Reading a nanobody interface with an ASCH domain-containing protein

The starting design is a nanobody set against an ASCH domain-containing protein from a Chloroflexota bacterium. Every structure and binding effect here, however believable, comes from computation rather than measurement.

Target: MTSVTEGSMEKLVLAITAEHADALLDGTRAADHRTSPPAHLPAKAYLAVVGTGTVVGECVLGERSGRTKAGWTLPVTKARRYKRPRPVADFGLQKIPRSFRYV

Starting nanobody: EVQLVESGGGLVQAGGFLRLSCELRGSTVSDYVVAWFRQAPGKEREFVAGMDSGTKYAEFVKGRFTISRDNAKSTVYLQMSSLKPEDTAIYFCARSTFIDIAFTPEFMDYWGRGTQVTVSS

Predicted starting complex, target first:
Amino acid sequence: MTSVTEGSMEKLVLAITAEHADALLDGTRAADHRTSPPAHLPAKAYLAVVGTGTVVGECVLGERSGRTKAGWTLPVTKARRYKRPRPVADFGLQKIPRSFRYV
Amino acid sequence: EVQLVESGGGLVQAGGFLRLSCELRGSTVSDYVVAWFRQAPGKEREFVAGMDSGTKYAEFVKGRFTISRDNAKSTVYLQMSSLKPEDTAIYFCARSTFIDIAFTPEFMDYWGRGTQVTVSS
Repeated sequence: MTSVTEGSMEKLVLAITAEHADALLDGTRAADHRTSPPAHLPAKAYLAVVGTGTVVGECVLGERSGRTKAGWTLPVTKARRYKRPRPVADFGLQKIPRSFRYV
Repeated sequence: EVQLVESGGGLVQAGGFLRLSCELRGSTVSDYVVAWFRQAPGKEREFVAGMDSGTKYAEFVKGRFTISRDNAKSTVYLQMSSLKPEDTAIYFCARSTFIDIAFTPEFMDYWGRGTQVTVSS
């Protein structure tokens, strides 16, 4: 069965705080929250830490699963930390996006 | 550990001004989303001003307050001018681990102890 794979997913750079990224990557948190969710989900998300300008890992960002006063809830699976942080430029961007950007 | 320490509150006459400060101490986490909230006696804590990739203000601010930051000092400021008696409240600095969210208390995960602002008529 090869009709749907991670290789066929859209890819985006997700702006994120270091603390939230660590929680996703160590498994203590399994969701992201934001007011302006990506239109095309699920997607592979590269976790770009604000302030440092580096991508520290990746995950799969899933379809919207709920709504709160603060925004939409997006499930996170398959979180994986990189051995070394990579500059966001390796992913085709000059700077961390305001929220996210497809790449 | 992240700690938020507010200062700069006090007693001021209507029409006056104050600058509140919020020093962020702890780990080297970049503080992307910081907000000021306030709480008057008998009222719910309400949003005043916030900073994420830009700035956002509650409607009642009407240009009277300005949020800013000094990265070298890990400090966020609230410059308050044209103060009114209804601005009397405890002002709290708060931080969220999430970005691109509505500024609501439930999504703020670090709070300061607050600083009292009292505006006399």

Numbering is sequential along each chain, rather than by an antibody scheme. The binder makes contact mostly through its CDR3 loop. There, Arg95 forms a salt bridge with target Glu19, Thr97 hydrogen-bonds to target Thr17 and His20, and Asp100 to target Thr35, Ser36 and Ser99. Binder Phe98, Ile101 and Phe107 gather around target His33. From the other loops, Tyr32 rests against target Thr17 and Ser53 against target Arg98. All replacements are in the binder, and each variant is built on and compared with the best design so far.

Q: Is binding impaired by Glu106Asp?

A: No, it is predicted to be preserved. This CDR3 residue only grazes target Lys69, before and after. Shortening a peripheral side chain while keeping its charge seems to matter little. The starting design stays.

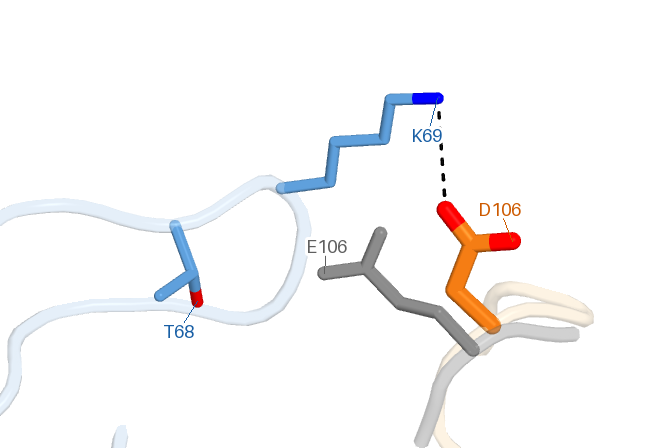
Glu106Asp near target Thr68 and Lys69, with the old side chain gray, the new one orange and target residues blue. Only one of the repeated predictions is pictured each time, with dashes for its possible hydrogen bonds; a bond that most other predictions lack is treated as absent in the text.

Q: Would the Asp100Ala+Phe107Trp variant hurt the binder's grip on the target?

A: Yes, it is predicted to weaken binding greatly, and no reliable bound arrangement emerges. Alanine cannot make Asp100's side-chain hydrogen bonds, while tryptophan may crowd the place where Phe107 meets target His33 and Ala70. Either could be responsible, and both are dropped.

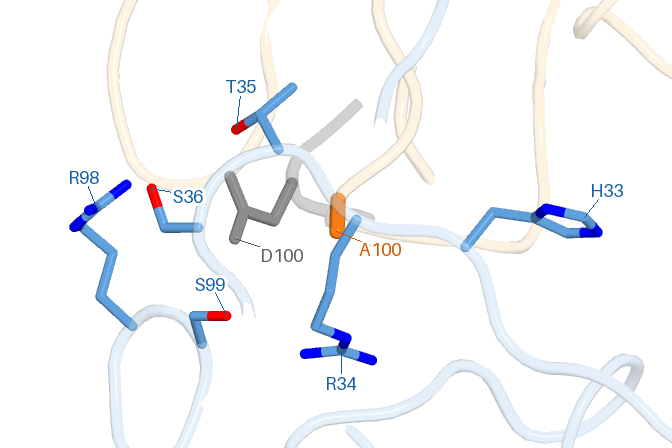
Asp100Ala, laid onto the earlier design's pose, with target Arg34, Thr35, Ser36 and Ser99.

Q: If we swap in Asp100His, does the binder hold onto the target any differently?

A: Yes, its predicted hold is far poorer, with no dependable placement. Here the position is changed alone. Histidine can hydrogen-bond, but it is bulkier and lacks the negative charge, so the site around target Thr35 and Ser99 probably favors a compact carboxylate. Asp100 stays.

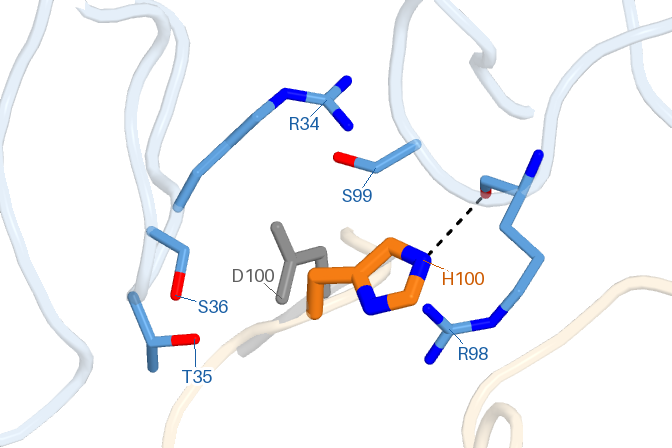
Asp100His beside target Arg34, Thr35, Ser36 and Ser99.

Q: Is binding impaired by Ser30Gly+Ala102His?

A: Not at all; the prediction is that it is enhanced. Glycine gives up a faint CDR1 contact with target Val50. In CDR3, His102 keeps alanine's backbone hydrogen bond to target Ala70 and also reaches target Thr35. Binder Ile101 gains contact with target Ala70, and Phe107 with target Thr68. A snugger CDR3 is a plausible cause, though neither replacement is tested alone. This becomes the best design so far.

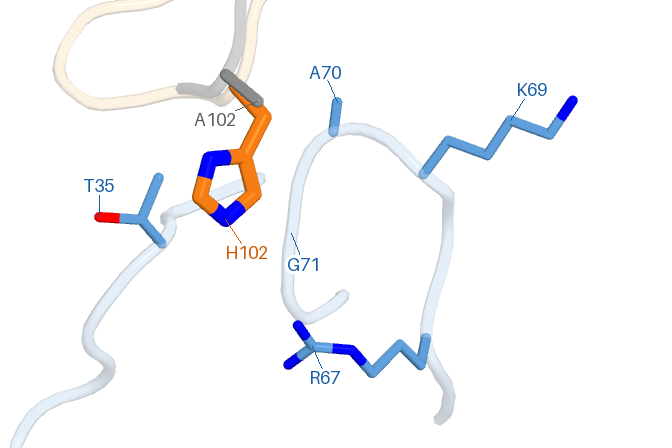
Ala102His with target Thr35, Lys69 and Ala70.

Q: Would Val29Ile+Phe107Thr hurt the binder's grip?

A: Yes, it is expected to weaken severely, and the binder's placement becomes uncertain. Val29 in CDR1 has no lasting target contact, whereas Phe107 lies against target His33, Thr68 and Ala70. Losing that ring is the likelier cause, though the pair cannot prove it. Neither is kept.

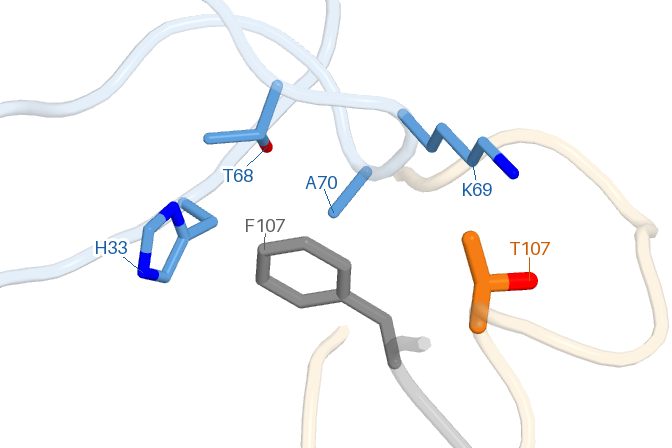
Phe107Thr with target His33, Thr68 and Ala70.

Q: If we swap in Phe107Gln, does the binder hold on any differently?

A: Yes, it is predicted to lose much of its hold, again without a trustworthy bound structure. Glutamine has reach, but is polar and flexible. The patch around target His33 and Ala70 seems to need the flat, nonpolar face of phenylalanine, which stays.

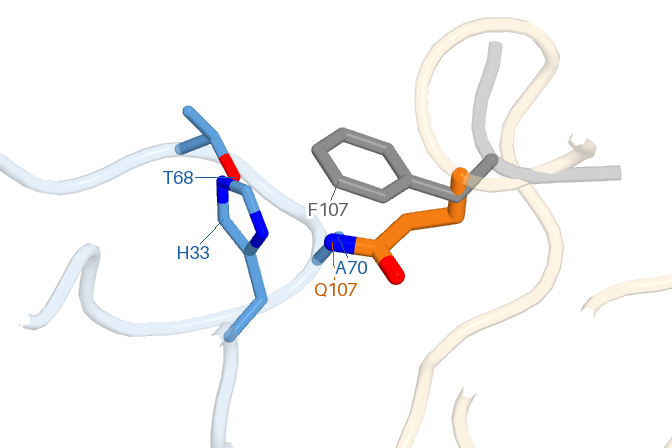
Phe107Gln facing target His33, Thr68 and Ala70.

Q: Is binding impaired by Ile101His?

A: Yes, predicted binding is badly impaired, and the complex cannot be modelled with confidence. Ile101 sits against target His33 and Ala70, the same patch that binder Phe107 covers. A polar ring is probably a poor substitute for a branched hydrocarbon here, so isoleucine remains.

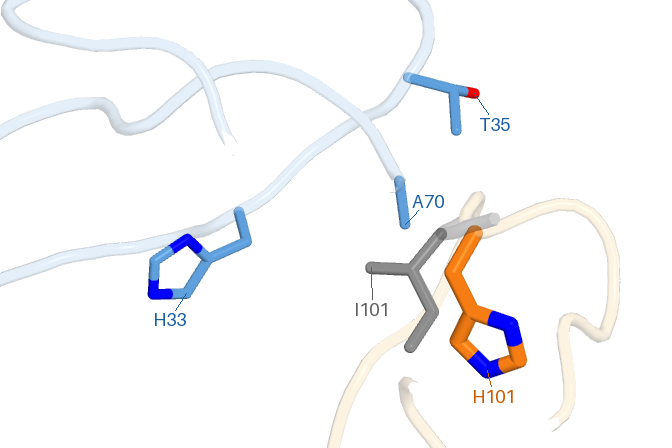
Ile101His near target His33, Thr35 and Ala70.

Q: Would Asp109Glu hurt the binder's grip?

A: Yes, it would weaken predicted binding. In the best design so far, this CDR3 aspartate forms a salt bridge with target Arg29. Glutamate forms one too, so the contacts do not explain the loss. Asp109 is retained.

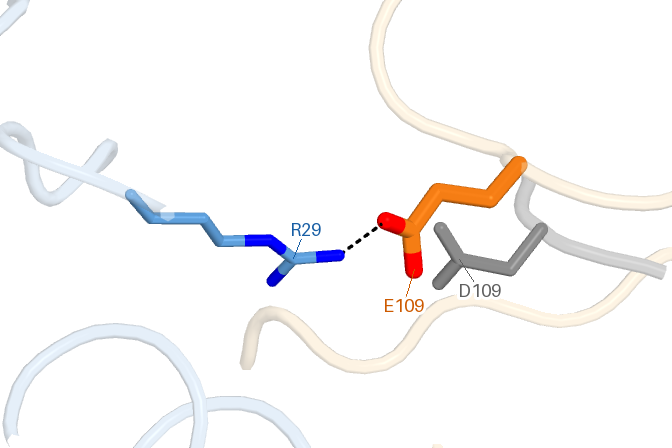
Asp109Glu and target Arg29.

Q: If we swap in Ile99Leu, does the binder hold on any differently?

A: Not really; the prediction is much the same as before. Leucine keeps this CDR3 position's contacts with target Ile16, Thr17 and Val50, and adds Ala15. This largely nonpolar surface appears to accept either branching pattern. With no clear gain, Ile99 stays.

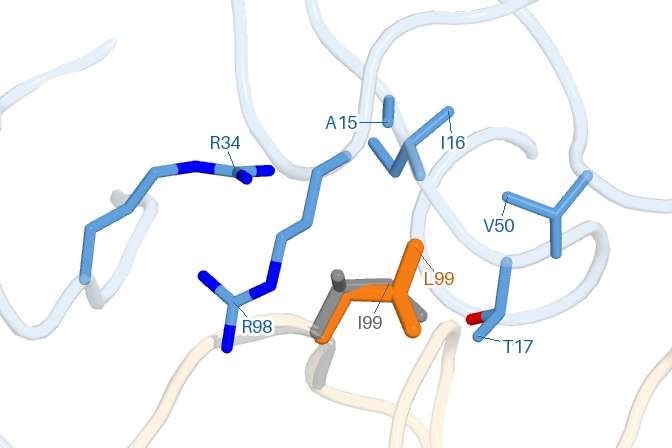
Ile99Leu among target Ala15, Ile16, Thr17 and Val50.

Q: Is binding impaired by Thr97Gln+His102Phe?

A: Yes, computed binding is impaired. Gln97 keeps the backbone hydrogen bond to target Thr17 and leans on target His20, but loses threonine's contact with target Glu19 and the hydrogen bond it makes to target Arg29 in the best design so far. Phe102 reproduces histidine's contacts. That points toward position 97 without isolating it, and the pair is set aside.

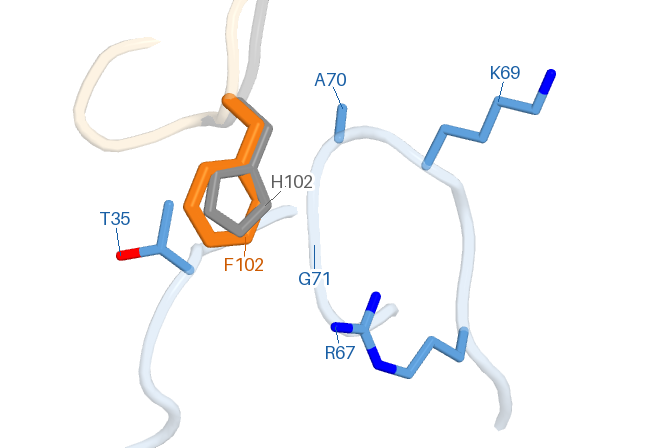
His102Phe with target Thr35, Lys69 and Ala70.

Q: Would Phe98Val+Asp100His hurt the binder's grip?

A: Yes, predicted binding falls sharply, with no credible docked structure. Valine removes the ring that lies against target His20, Arg29 and His33. But Asp100His was already very damaging alone in the starting design, so this variant says little about valine. Neither is carried forward.

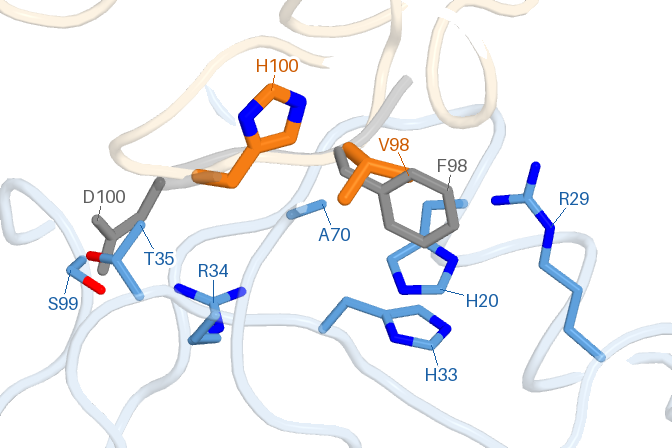
Phe98Val+Asp100His, laid onto the earlier design's pose, with target His20, Arg29, His33, Thr35 and Ser99.

Q: If we swap in Ile101Trp+Thr104Tyr, does the binder hold on any differently?

A: Yes, its modelled hold is much worse, and where it sits is unclear. Large aromatics replace Ile101, against target His33 and Ala70, and Thr104, against target Lys69. Crowding is plausible, and would fit the result with histidine at 101, but either replacement may contribute. Both are discarded.

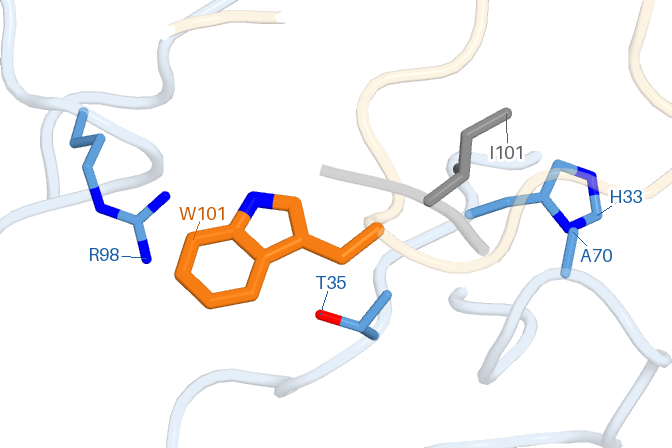
Ile101Trp, laid onto the earlier design's pose, with target His33, Thr35 and Ala70.

Q: Is binding impaired by Phe98Leu+Thr104Ser?

A: Yes, it is predicted to be impaired. Leu98 still meets target His20 and His33 but no longer Arg29. Ser104 loses target Lys69 and only brushes Ala70, and binder Ile101 loses contact with target His33. The smaller side chains seem to loosen the fit, in shares that cannot be separated. Neither is adopted.

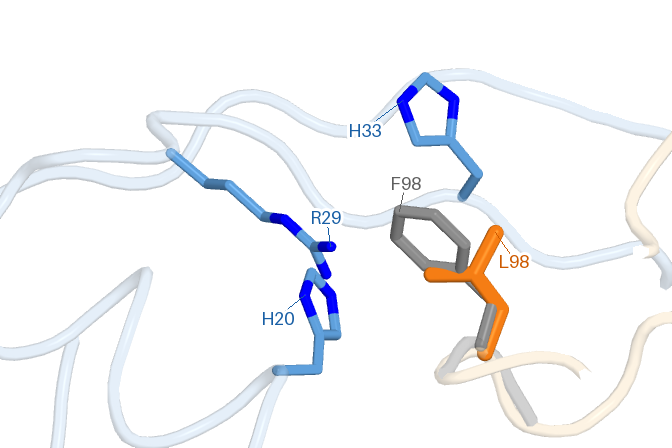
Phe98Leu with target His20, Arg29 and His33.

Q: Would Val33Pro hurt the binder's grip?

A: No, it is predicted to improve it greatly. In CDR1, valine makes no consistent target contact, and proline only just reaches target Thr17. The gains lie elsewhere: neighboring binder Tyr32 now hydrogen-bonds to the backbone of target Glu19, and Asp100 nestles against target Thr35. Proline restricts the backbone, so it may hold the loops in a favorable shape. This is now the best design so far.

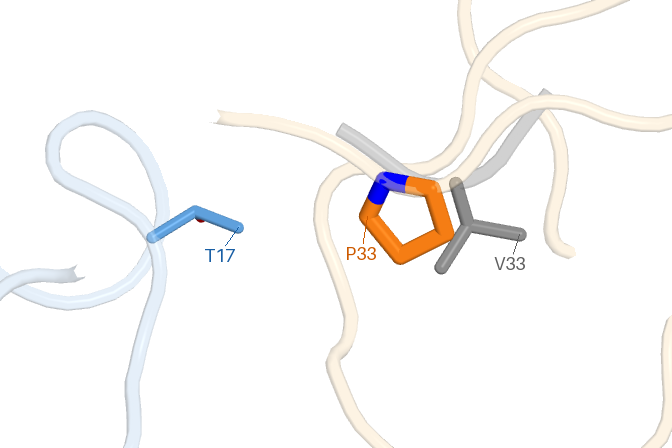
Val33Pro near target Thr17.

Q: If we swap in Phe98Pro, does the binder hold on any differently?

A: Yes, it is expected to lose hold severely, leaving no convincing bound arrangement. Proline cannot span target His20, Arg29 and His33 as phenylalanine does, and it may distort CDR3. Every variant with a smaller residue here fares worse, which suggests the ring matters. Phe98 stays.

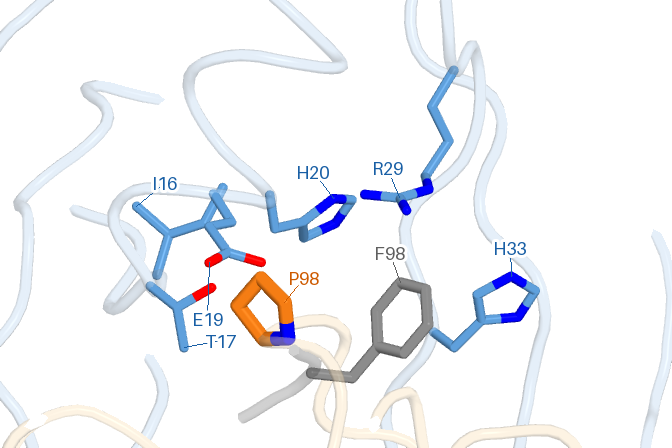
Phe98Pro, laid onto the earlier design's pose, with target His20, Arg29 and His33.

Q: Is binding impaired by Gly54Asp?

A: No, predicted binding is about unchanged. In CDR2, aspartate turns a glancing contact with target Arg98 into a salt bridge. The cost of pulling both charges away from water may cancel the benefit. Gly54 is kept.

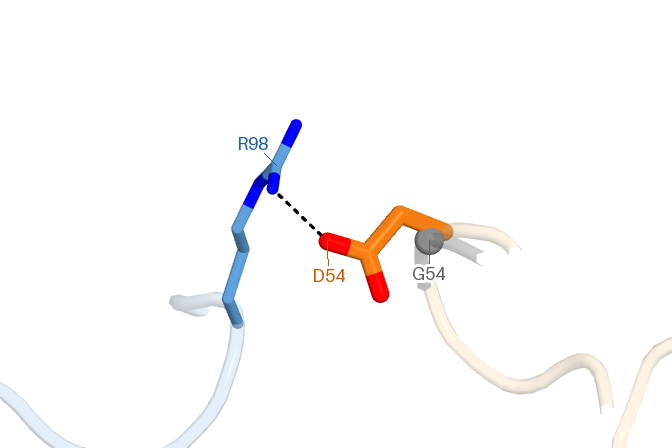
Gly54Asp and target Arg98.

Q: Would Thr97Glu+His102Asp hurt the binder's grip?

A: Yes, computed binding is far weaker, and the binder's position is unresolved. Glu97 removes a hydroxyl suited to hydrogen bonding near target Thr17 and His20, and brings negative charge toward target Glu19. Asp102 puts another charge where histidine lies against target Thr35 and Ala70. Either could be costly, and neither is kept.

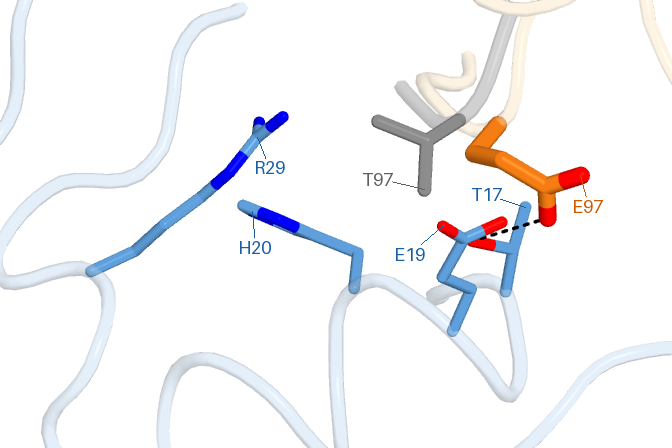
Thr97Glu with target Thr17, Glu19, His20 and Arg29.

The best design overall carries Ser30Gly+Val33Pro+Ala102His. Its predicted binding is far better than the starting design's, and its interface is modelled with confidence.

Final nanobody: EVQLVESGGGLVQAGGFLRLSCELRGSTVGDYPVAWFRQAPGKEREFVAGMDSGTKYAEFVKGRFTISRDNAKSTVYLQMSSLKPEDTAIYFCARSTFIDIHFTPEFMDYWGRGTQVTVSS

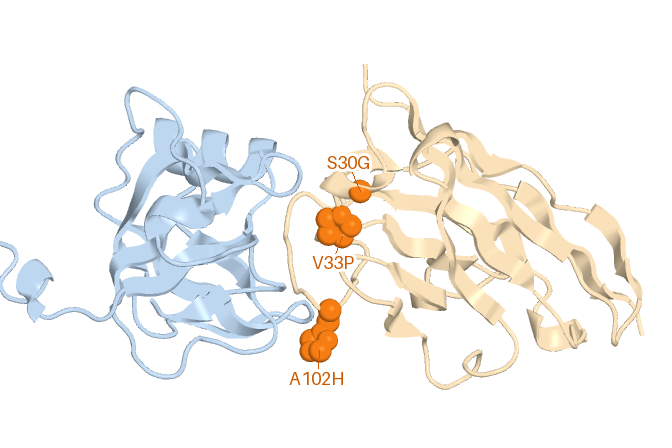
The whole final complex, with the target pale blue, the binder pale orange and the side chains that differ from the start as orange spheres.

The predictions favor a binder whose CDR3 covers target His33 and its surroundings with phenylalanines at 98 and 107 and isoleucine at 101. They favor aspartate at 100 for target Thr35 and Ser99, a small hydroxyl-bearing threonine at 97 for target Thr17 and His20, and isoleucine or leucine at 99. Binder Arg95 pairs with target Glu19 but is never varied. Proline at 33 is the clearest single gain, apparently by positioning other residues such as Tyr32, while histidine at 102 is supported only together with glycine at 30.

The predictions disfavor shrinking either phenylalanine, putting polar side chains at 101 or 107, placing histidine at 100 and lengthening Asp109. Bulky aromatics at 101 and 104, and added acids at 97 and 102, fare badly as pairs. At the margins, changes at 54 and 106 make little predicted difference, even when one adds a salt bridge.